Researcher: This site on a DUF3006 domain-containing protein from Eubacteriales mixes acidic side chains with hydrophobic strand residues, so an antibody Fv must accommodate charge and nonpolar surface side by side.

Target: MRGTVDRIENGIAVVETDDGMQEFAAVDGLCDGDVVEIADGVIVAIDRAEAEARRARMQARLDRMLKKKKT

Starting Fv: VH: DVKLVESGGGLVKPGGSLKLSCAASGFTFSSYSMSWVRQTPEKRLEWVAIITRDGNNKYYSDSVKGRFTISRDNAKNTLYLQMSSLKSEDTAMYYCTRSLDEYGKKPRKKYWGQGTSVTVSS VL: DIQMTQSPASLSASVGETVTITCRASGNINSKLAWYQQKQGKSPQLLVYNANKLLDGVPSRFSGSGSGTQYSLKINSLQPEDFGSYYCQHHYYLPPTFGGGTKLEIK

Modelled complex:
């Protein structure tokens, strides 16, 4: 299962999943906005490359909008 | 029909090595994290290791860390456990398991193989 | 690591009785607790996850409850197929440790 970390409170990650908001124990180095892999109820990987790729796509979309606005 | 079939168990002397295999079928193997769980002769269940679906993250219990290596070959639909420096306390039935399907509309099930027996004895 | 203390270790009961098995965690596991059933000669089978969520196909006579550090599995109106061993496991941190098990035998 994959999800996006909404927030981290007192060692608990609140993660947006396809089934809604769910809580998991935070792992070392976890940040808001991280994409995580969950197996059997435990965070087992952080996909920072996907989080970075999502930010880059959003930035590129914004840049196209600003360039189009100037022309 | 999800099926997990373990093999490679046997009798081995302390300090020896053994490699377990788990052949997977009936599902997209590369879509699931996989684990090893063992059951001792006293019937205690012990989690051993987990590997993520792409094989990039691996985690071990403290009792096996540094001695066991979990791996997978997604092209062959096979999970492995390389065991080294075996001790008498490693004697157990070893099960391979697939992660629970946590997405929506599928029946949520946890699949286990039948197990393969490992005996570490002088 | 979180240690799971399961009780009782063994239990004898008759068909139709109601039984309760308990697990205590050495620290808060935030309702991240599973229950497994193991019949003789078979691998364990998951019954309950997240303390009270029954897997598909598990009979409604099974119920899980608890929070924090204390959890229970209740089996109402025991049937012949319910006899075997039961294990709790937390799934809050790695390692996801198991309880010592409860052997449920027919009286």
């Amino acid at each position: 299962m994959r999800g996006t970390v909404d927030r981290i409170e007192n060692g608990i990650a609140v993660v947006e999943t396809d089934d809604g908001m769910q809580e998991f124990a935070a792992v070392d180095g976890l940040c808001d906005g991280d994409v995580v892999e969950i197996a059997d109820g435990v965070i087992v990987a952080i996909d920072r490359a996907e989080a970075e790729a999502r930010r880059a796509r959003m930035q590129a979309r914004l840049d196209r909008m600003l360039k189009k606005k100037k022309t | 029909d999800v099926k997990l079939v373990e093999s490679g168990g046997g009798l081995v002397k302390p300090g020896g090595s053994l490699k377990l295999s788990c052949a997977a079928s009936g599902f997209t193997f590369s879509s699931y994290s996989m684990s090893w769980v063992r059951q001792t002769p006293e019937k205690r269940l012990e989690w051993v290791a987990i590997i993520t679906r792409d094989g990039n993250n691996k985690y071990y219990s403290d009792s096996v860390k540094g001695r066991f290596t979990i791996s997978r070959d997604n092209a062959k639909n096979t999970l492995y456990l390389q065991m080294s420096s075996l001790k008498s306390e490693d004697t157990a039935m070893y099960y391979c398991t697939r992660s629970l399907d946590e997405y929506g509309k599928k029946p949520r099930k946890k699949y286990w193989g039948q197990g393969t027996s490992v005996t570490v004895s002088s | 690591d979180i240690q799971m203390t399961q009780s009782p270790a063994s239990l004898s009961a008759s068909v139709g009785e109601t039984v309760t098995i308990t697990c205590r965690a050495s620290g808060n596991i935030n309702s991240k607790l599973a229950w497994y059933q193991q019949k003789q000669g078979k691998s364990p089978q998951l019954l309950v996850y997240n303390a009270n969520k029954l897997l598909d196909g598990v009979p409604s006579r099974f119920s899980g409850s608890g929070s924090g550090t204390q959890y229970s599995l209740k089996i109402n109106s025991l049937q012949p197929e319910d006899f075997g061993s039961y294990y709790c496991q937390h799934h809050y941190y790695l390692p996801p440790t198991f309880g010592g098990g409860t052997k449920l035998e027919i009286k």

Modeller: Every structure and binding change here is a computational prediction, not an observation. Numbering is sequential along each chain. HC and LC mark the antibody's heavy and light chains; unmarked residues are the target's.

Researcher: HC Ile50 in CDR-H2 grazes Ala39 and Val44, while HC Glu102 in CDR-H3 rests on Met1 and hydrogen-bonds to Gly41's backbone. Is HC Ile50Trp + HC Glu102Ala a gain or a loss?

Modeller: A predicted loss, with no reliable pose. Tryptophan may crowd the strand, and alanine lacks the hydrogen-bonding side chain.

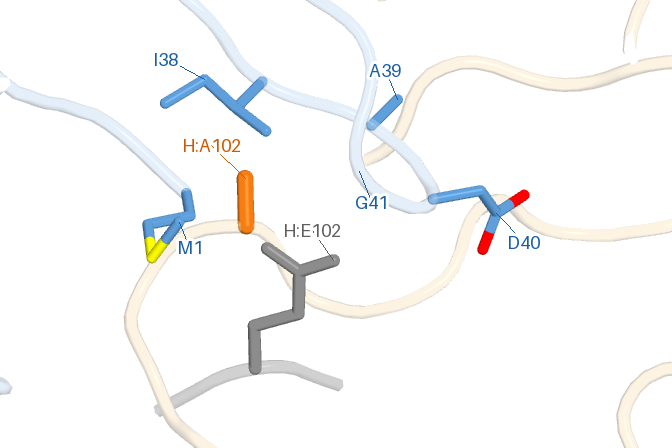
HC Glu102Ala overlaid on the parent's pose near Met1 and Gly41, with the old side chain gray, the new orange and target residues blue. Here and below, any dashes link polar atoms that lie close in one sampled model; the text follows the consensus of the predictions, so the two can differ.

Researcher: LC Asn30 in CDR-L1 hydrogen-bonds to Glu23, and LC Tyr93 in CDR-L3 lies against Ala25. Would LC Asn30Arg + LC Tyr93Ala strengthen the grip?

Modeller: No, the predicted grip weakens, and placement is uncertain. Losing the ring may cost more than arginine's charge offers.

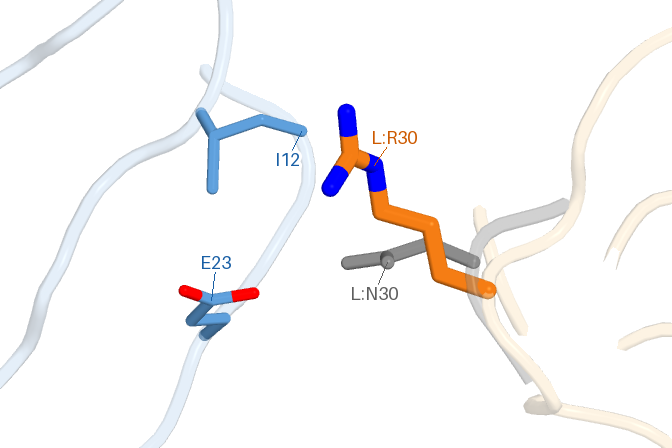
LC Asn30Arg near Ile12 and Glu23.

Researcher: HC Tyr103 leans on Asp18. How would HC Ile50Met + HC Tyr103His change the interaction?

Modeller: It would strengthen it, by prediction, and this becomes the parent sequence. HC Met50 packs against Val44, while HC His103 only brushes Met1. Flexible methionine may reach the strand better than branched isoleucine, though neither mutation is isolated.

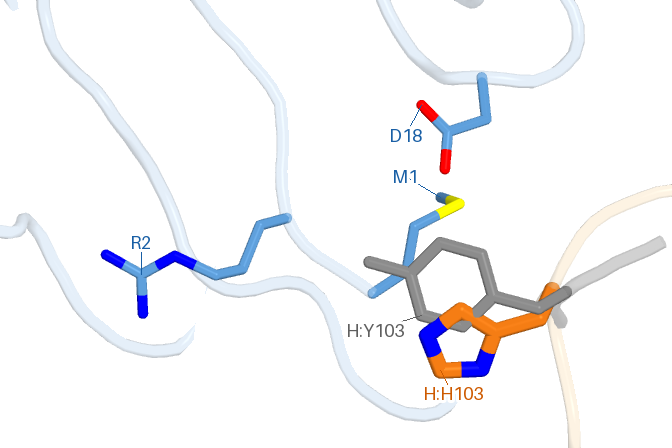
HC Tyr103His near Met1, Arg2 and Asp18.

Researcher: HC Glu102 now hydrogen-bonds to Asp40's backbone, close to its like charge, and HC Gly104 skims Asp19. If I introduce HC Met50Ile + HC Glu102Leu + HC Gly104Asn, does binding go down?

Modeller: Yes, predicted binding drops sharply, without a dependable pose. Giving up both methionine's reach and glutamate's hydrogen bond may outweigh any relief of repulsion.

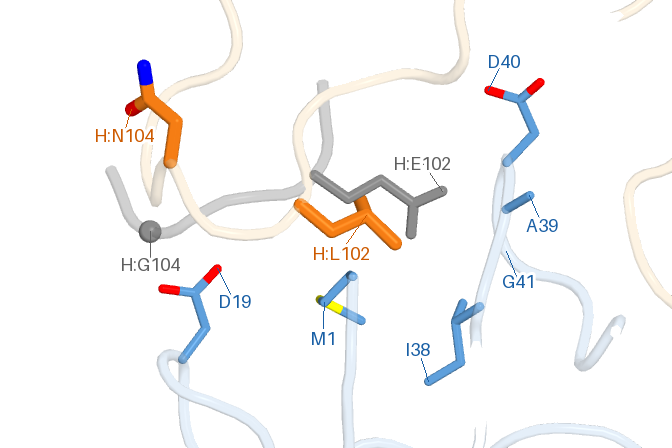
HC Glu102Leu + HC Gly104Asn near Met1, Asp19 and Asp40.

Researcher: HC Tyr59 in CDR-H2 covers Val44 and hydrogen-bonds to its backbone; HC Ser99 grazes Ala39 and Asp40. Is HC Tyr59Trp + HC Ser99Gly a weaker or stronger partner?

Modeller: Much weaker, it appears from the prediction, with no settled placement. Tryptophan lacks tyrosine's hydroxyl, and glycine may loosen CDR-H3.

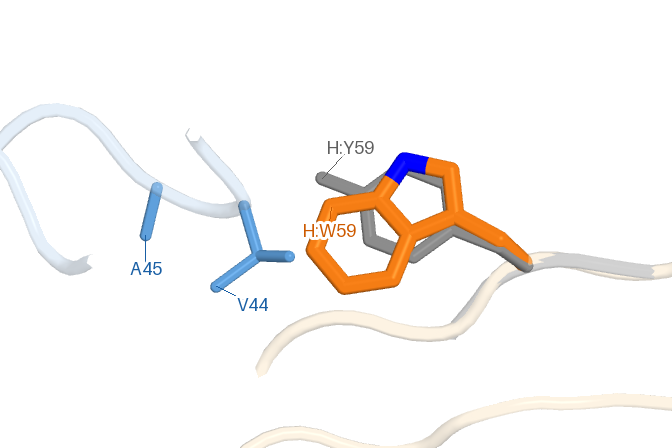
HC Tyr59Trp overlaid on the parent's pose near Val44 and Ala45.

Researcher: HC Lys110 forms a salt bridge with Asp40. Is HC Ser99Val + HC Gly104Lys + HC Lys110Arg tolerated without loss of affinity?

Modeller: No, much predicted affinity is lost, and the pose is unresolved. Arginine keeps the charge, so altered bulk or loop shape may be responsible.

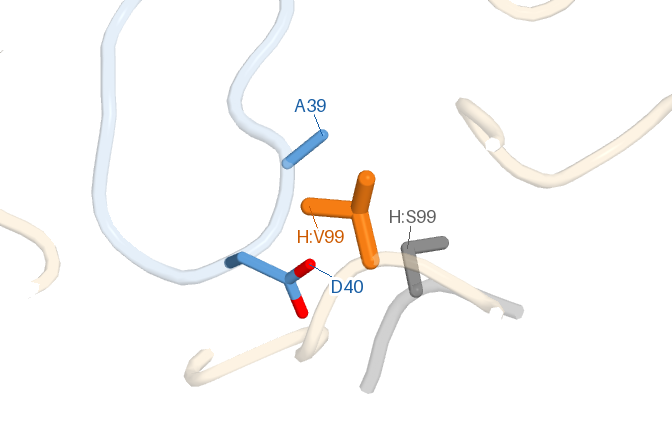
HC Ser99Val overlaid on the parent's pose near Ala39 and Asp40.

Researcher: HC Met50 and HC Tyr59 both touch Val44. Is HC Met50Phe + HC Tyr59Ser a gain or a loss?

Modeller: Seemingly a large predicted loss, with no trustworthy pose. Serine is probably too short to replace tyrosine, and rigid phenylalanine may fit poorly.

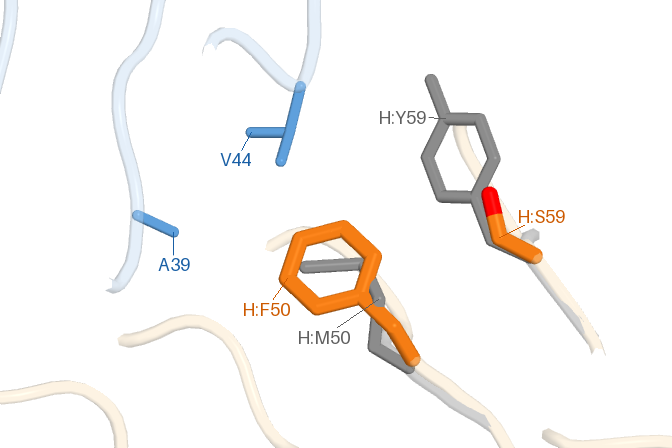
HC Met50Phe + HC Tyr59Ser overlaid on the parent's pose near Ala39 and Val44.

Researcher: In CDR-H2, HC Arg53 pairs with Glu37 despite nearby Arg2, and HC Asn57 brushes Val44 and Ala45. Would HC Arg53Gln + HC Asn57Ser tighten the grip?

Modeller: No, the modelled grip weakens greatly, leaving the position unclear. Neutral glutamine cannot form the salt bridge, a plausible cause.

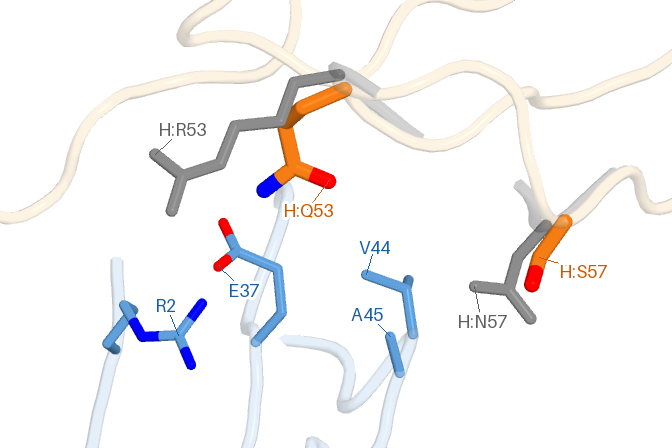
HC Arg53Gln + HC Asn57Ser overlaid on the parent's pose near Arg2, Glu37, Val44 and Ala45.

Researcher: LC Tyr92 in CDR-L3 sits against Ala25. How would HC Ser99Gly + LC Tyr92Leu change the interaction?

Modeller: It is expected to weaken it greatly, and no convincing pose emerges. Leucine may cover less surface than a ring, but HC Gly99 also appears in an earlier loss.

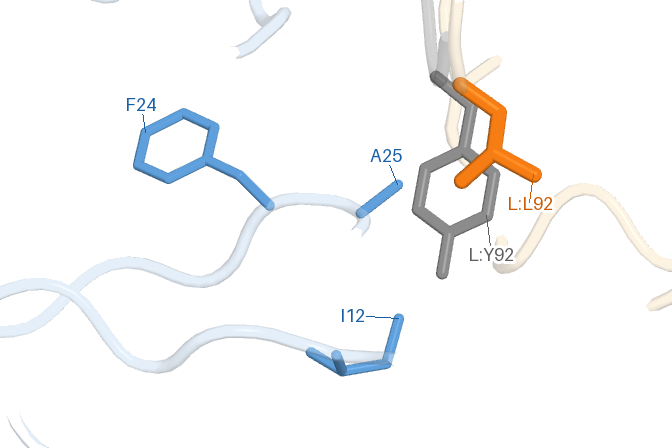
LC Tyr92Leu near Ile12, Phe24 and Ala25.

Researcher: LC Lys32 in CDR-L1 hydrogen-bonds to Glu23's backbone. If I introduce HC Glu102Asp + LC Asn30Gly + LC Lys32Tyr, does binding go down?

Modeller: Yes, computed binding falls steeply, and placement is doubtful. Both CDR-L1 bonds to Glu23 are put at risk, while aspartate keeps the charge with less reach.

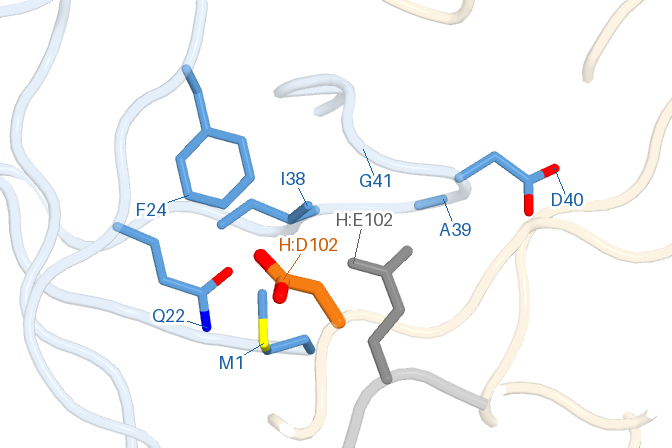
HC Glu102Asp overlaid on the parent's pose near Met1, Asp40 and Gly41.

Researcher: Returning to the residues facing Glu37 and Asp40, is HC Arg53Lys + HC Glu102Arg a weaker or stronger partner?

Modeller: Far weaker in the prediction, without a credible pose. Both charges look complementary, so geometry may matter: lysine is shorter than arginine and offers fewer hydrogen bonds.

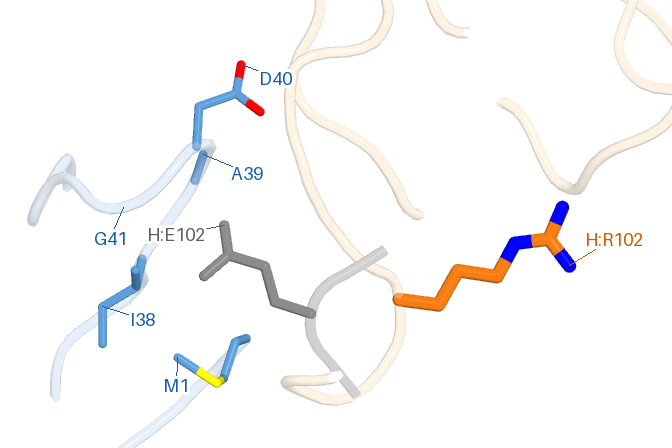
HC Glu102Arg overlaid on the parent's pose near Met1, Asp40 and Gly41.

Researcher: At the light chain's contacts with Glu23 and Ala25, is LC Asn30His + LC Tyr92Trp tolerated?

Modeller: Yes, and predicted affinity even improves, making this the parent sequence. LC His30 trades the Glu23 bond for packing against Ile12, and LC Trp92 spans Ile12, Phe24 and Ala25. Together the rings probably bury more of this hydrophobic patch.

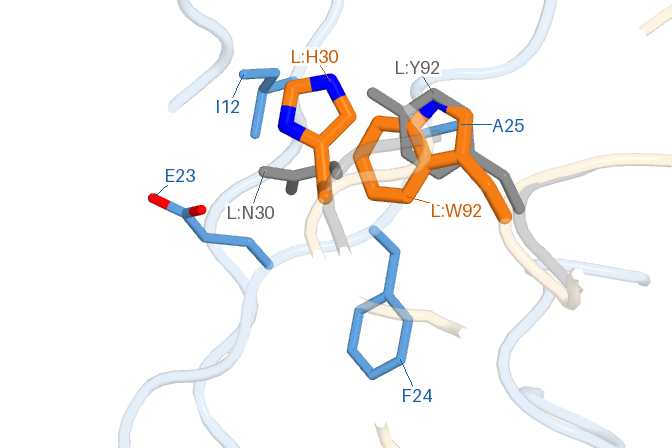
LC Asn30His + LC Tyr92Trp near Ile12, Glu23, Phe24 and Ala25.

Researcher: HC Leu100's backbone hydrogen-bonds to Asp40. Is HC Tyr59Asp + HC Ser99Asn + HC Leu100Val a gain or a loss?

Modeller: A heavy predicted loss, with the pose undetermined. Aspartate puts a charge where a ring covered Val44, which likely contributes.

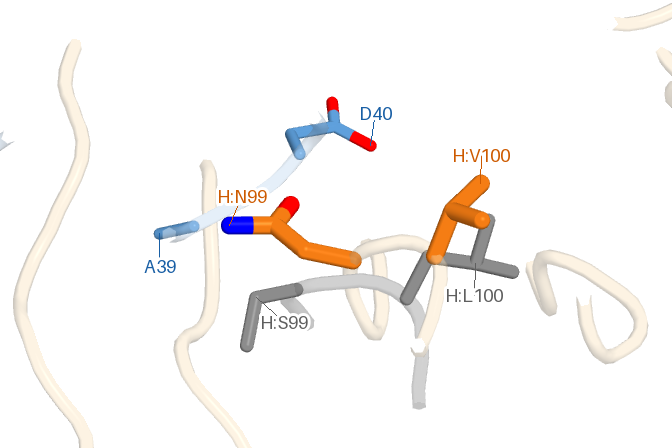
HC Ser99Asn + HC Leu100Val near Ala39 and Asp40.

Researcher: In this parent, HC Glu102 touches Met1 and bonds to Gly41's backbone. Would HC Glu102Tyr + LC Trp92Tyr strengthen the grip?

Modeller: No, the predicted grip is far weaker. HC Tyr102 finds no lasting contact, and LC Tyr92 keeps Ile12 and Ala25 but misses Phe24. Either loss could matter.

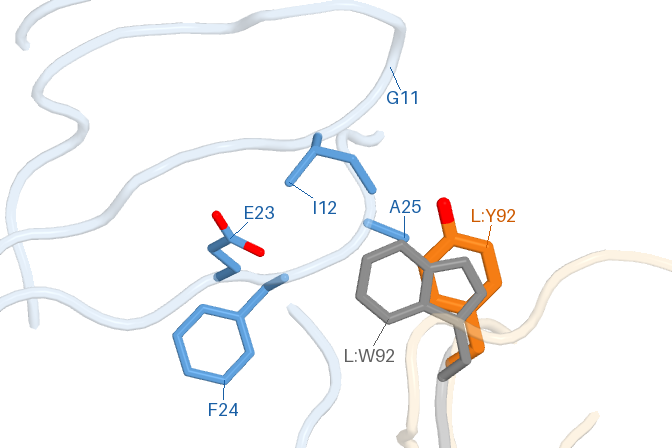
LC Trp92Tyr near Ile12, Phe24 and Ala25.

Researcher: How would HC Arg53Tyr + HC Ser99Thr + LC Lys32Gln, at the contacts with Glu37, Ala39 and Glu23, change the interaction?

Modeller: It would weaken it greatly, by prediction, leaving no reliable placement. Removing positive charges from both chains probably suits this acidic surface poorly.

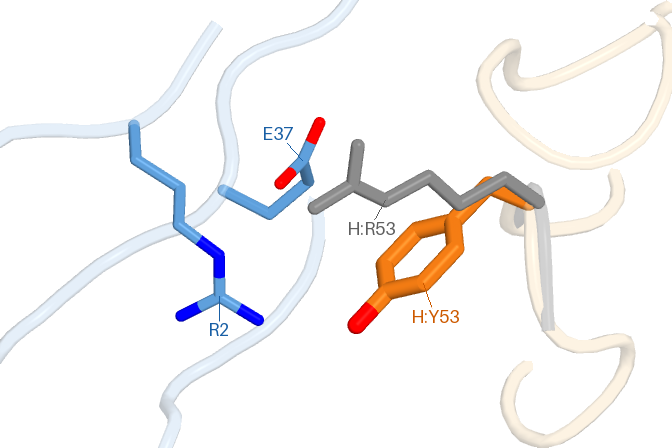
HC Arg53Tyr overlaid on the parent's pose near Arg2 and Glu37.

Researcher: LC Leu94 in CDR-L3 rests on Val42. If I introduce HC Tyr59Gly + LC Leu94Ile, does binding go down?

Modeller: Yes, modelled binding drops sharply. LC Ile94 still meets Val42, but HC Gly59 holds no stable contact, pointing to the missing tyrosine as the likelier cause.

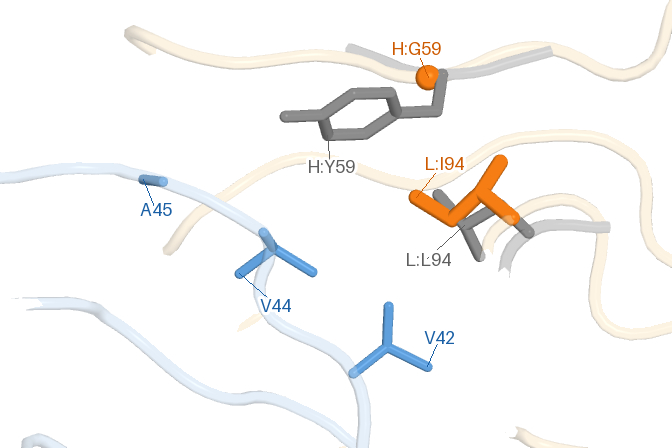
HC Tyr59Gly + LC Leu94Ile near Val42, Val44 and Ala45.

Researcher: Where CDR-H3 meets Asp40, Gly41 and Asp19, is HC Leu100Thr + HC Glu102Tyr + HC Gly104Asp a weaker or stronger partner?

Modeller: Stronger, the prediction suggests, so this becomes the parent sequence. HC Thr100 adds a backbone-to-backbone bond with Asp40, HC Tyr102 lies against Asp40 and Gly41, and HC Asp104's backbone bonds to Asp19 despite their like charges.

Elsewhere, HC Met50 gains Asp40, HC Ser99 settles against Ala39 and HC Asp101 bonds to Met1's backbone, while LC Tyr49 loses its bond to Gly41's backbone. The loop seems to reseat as a whole. HC Tyr102 had no steady contact earlier, so its value probably depends on context.

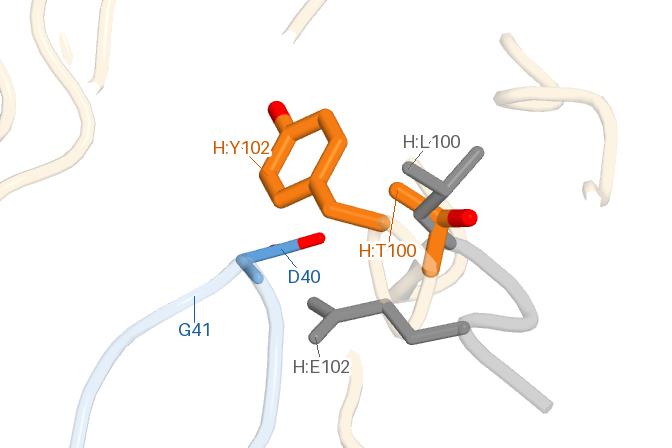
HC Leu100Thr + HC Glu102Tyr near Asp40 and Gly41, with the old binder overlaid on the new pose.

Researcher: HC Met50 now touches Asp40 and Val44, and HC Asn57 still skims Val44 and Ala45. Is HC Met50Gln + HC Asn57Phe tolerated?

Modeller: Yes, with predicted affinity about unchanged, so the parent sequence stays. HC Gln50 only grazes Ala39 and Val44, while HC Phe57 packs against Ala45, perhaps compensating.

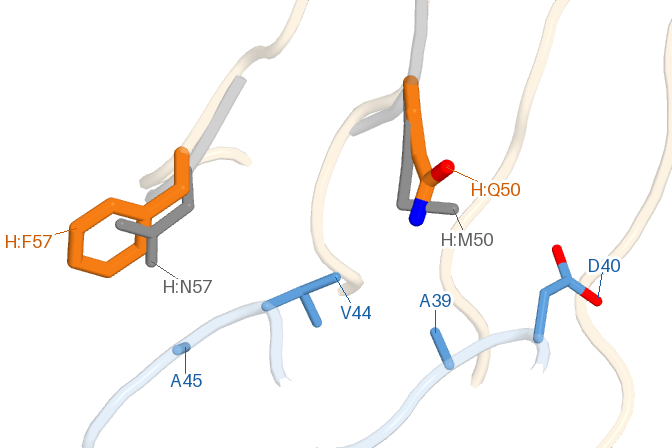
HC Met50Gln + HC Asn57Phe near Ala39, Asp40, Val44 and Ala45.

Researcher: Which design is best overall, and what does this target want?

Modeller: The best carries HC Ile50Met + HC Leu100Thr + HC Glu102Tyr + HC Tyr103His + HC Gly104Asp + LC Asn30His + LC Tyr92Trp. It has a confidently modelled interface and is predicted to bind far better than the start.

Final Fv: VH: DVKLVESGGGLVKPGGSLKLSCAASGFTFSSYSMSWVRQTPEKRLEWVAMITRDGNNKYYSDSVKGRFTISRDNAKNTLYLQMSSLKSEDTAMYYCTRSTDYHDKKPRKKYWGQGTSVTVSS VL: DIQMTQSPASLSASVGETVTITCRASGNIHSKLAWYQQKQGKSPQLLVYNANKLLDGVPSRFSGSGSGTQYSLKINSLQPEDFGSYYCQHHWYLPPTFGGGTKLEIK

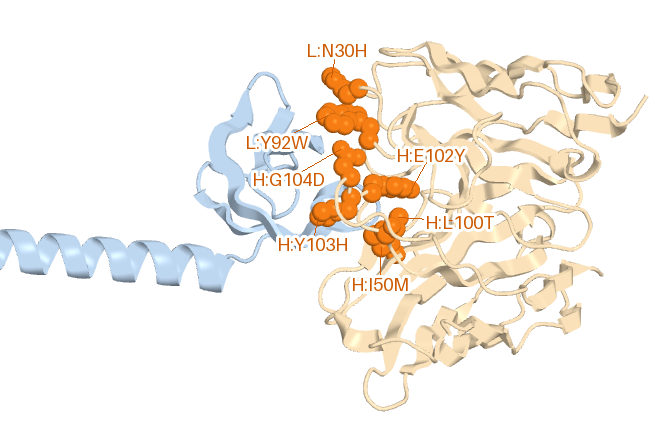
The final complex, with the target pale blue, the binder pale orange and changed side chains as orange spheres.

The predictions favor covering the hydrophobic strands: rings at LC His30, LC Trp92 and LC Tyr93 over Ile12, Phe24 and Ala25, aliphatic LC Leu94 on Val42, and flexible HC Met50 with HC Thr52 and hydrogen-bonding HC Tyr59 around Val44.

They also favor positive partners for the acids, HC Arg53 for Glu37 and HC Lys110 for Asp40, with LC Lys32 bonding to Glu23's backbone. CDR-H3 does best with a small side chain at HC 99, a ring at HC 102 in the reseated loop, HC His103 bonding to Asp18 and Asp19, and backbone bonds to Asp19 and Asp40.

Every step replacing HC Tyr59, HC Arg53, HC Ser99 or LC Lys32 fares far worse, as does shrinking the side chain at LC 92. Those mutations all come in combinations, so individual blame is uncertain, but the predictions favor avoiding them.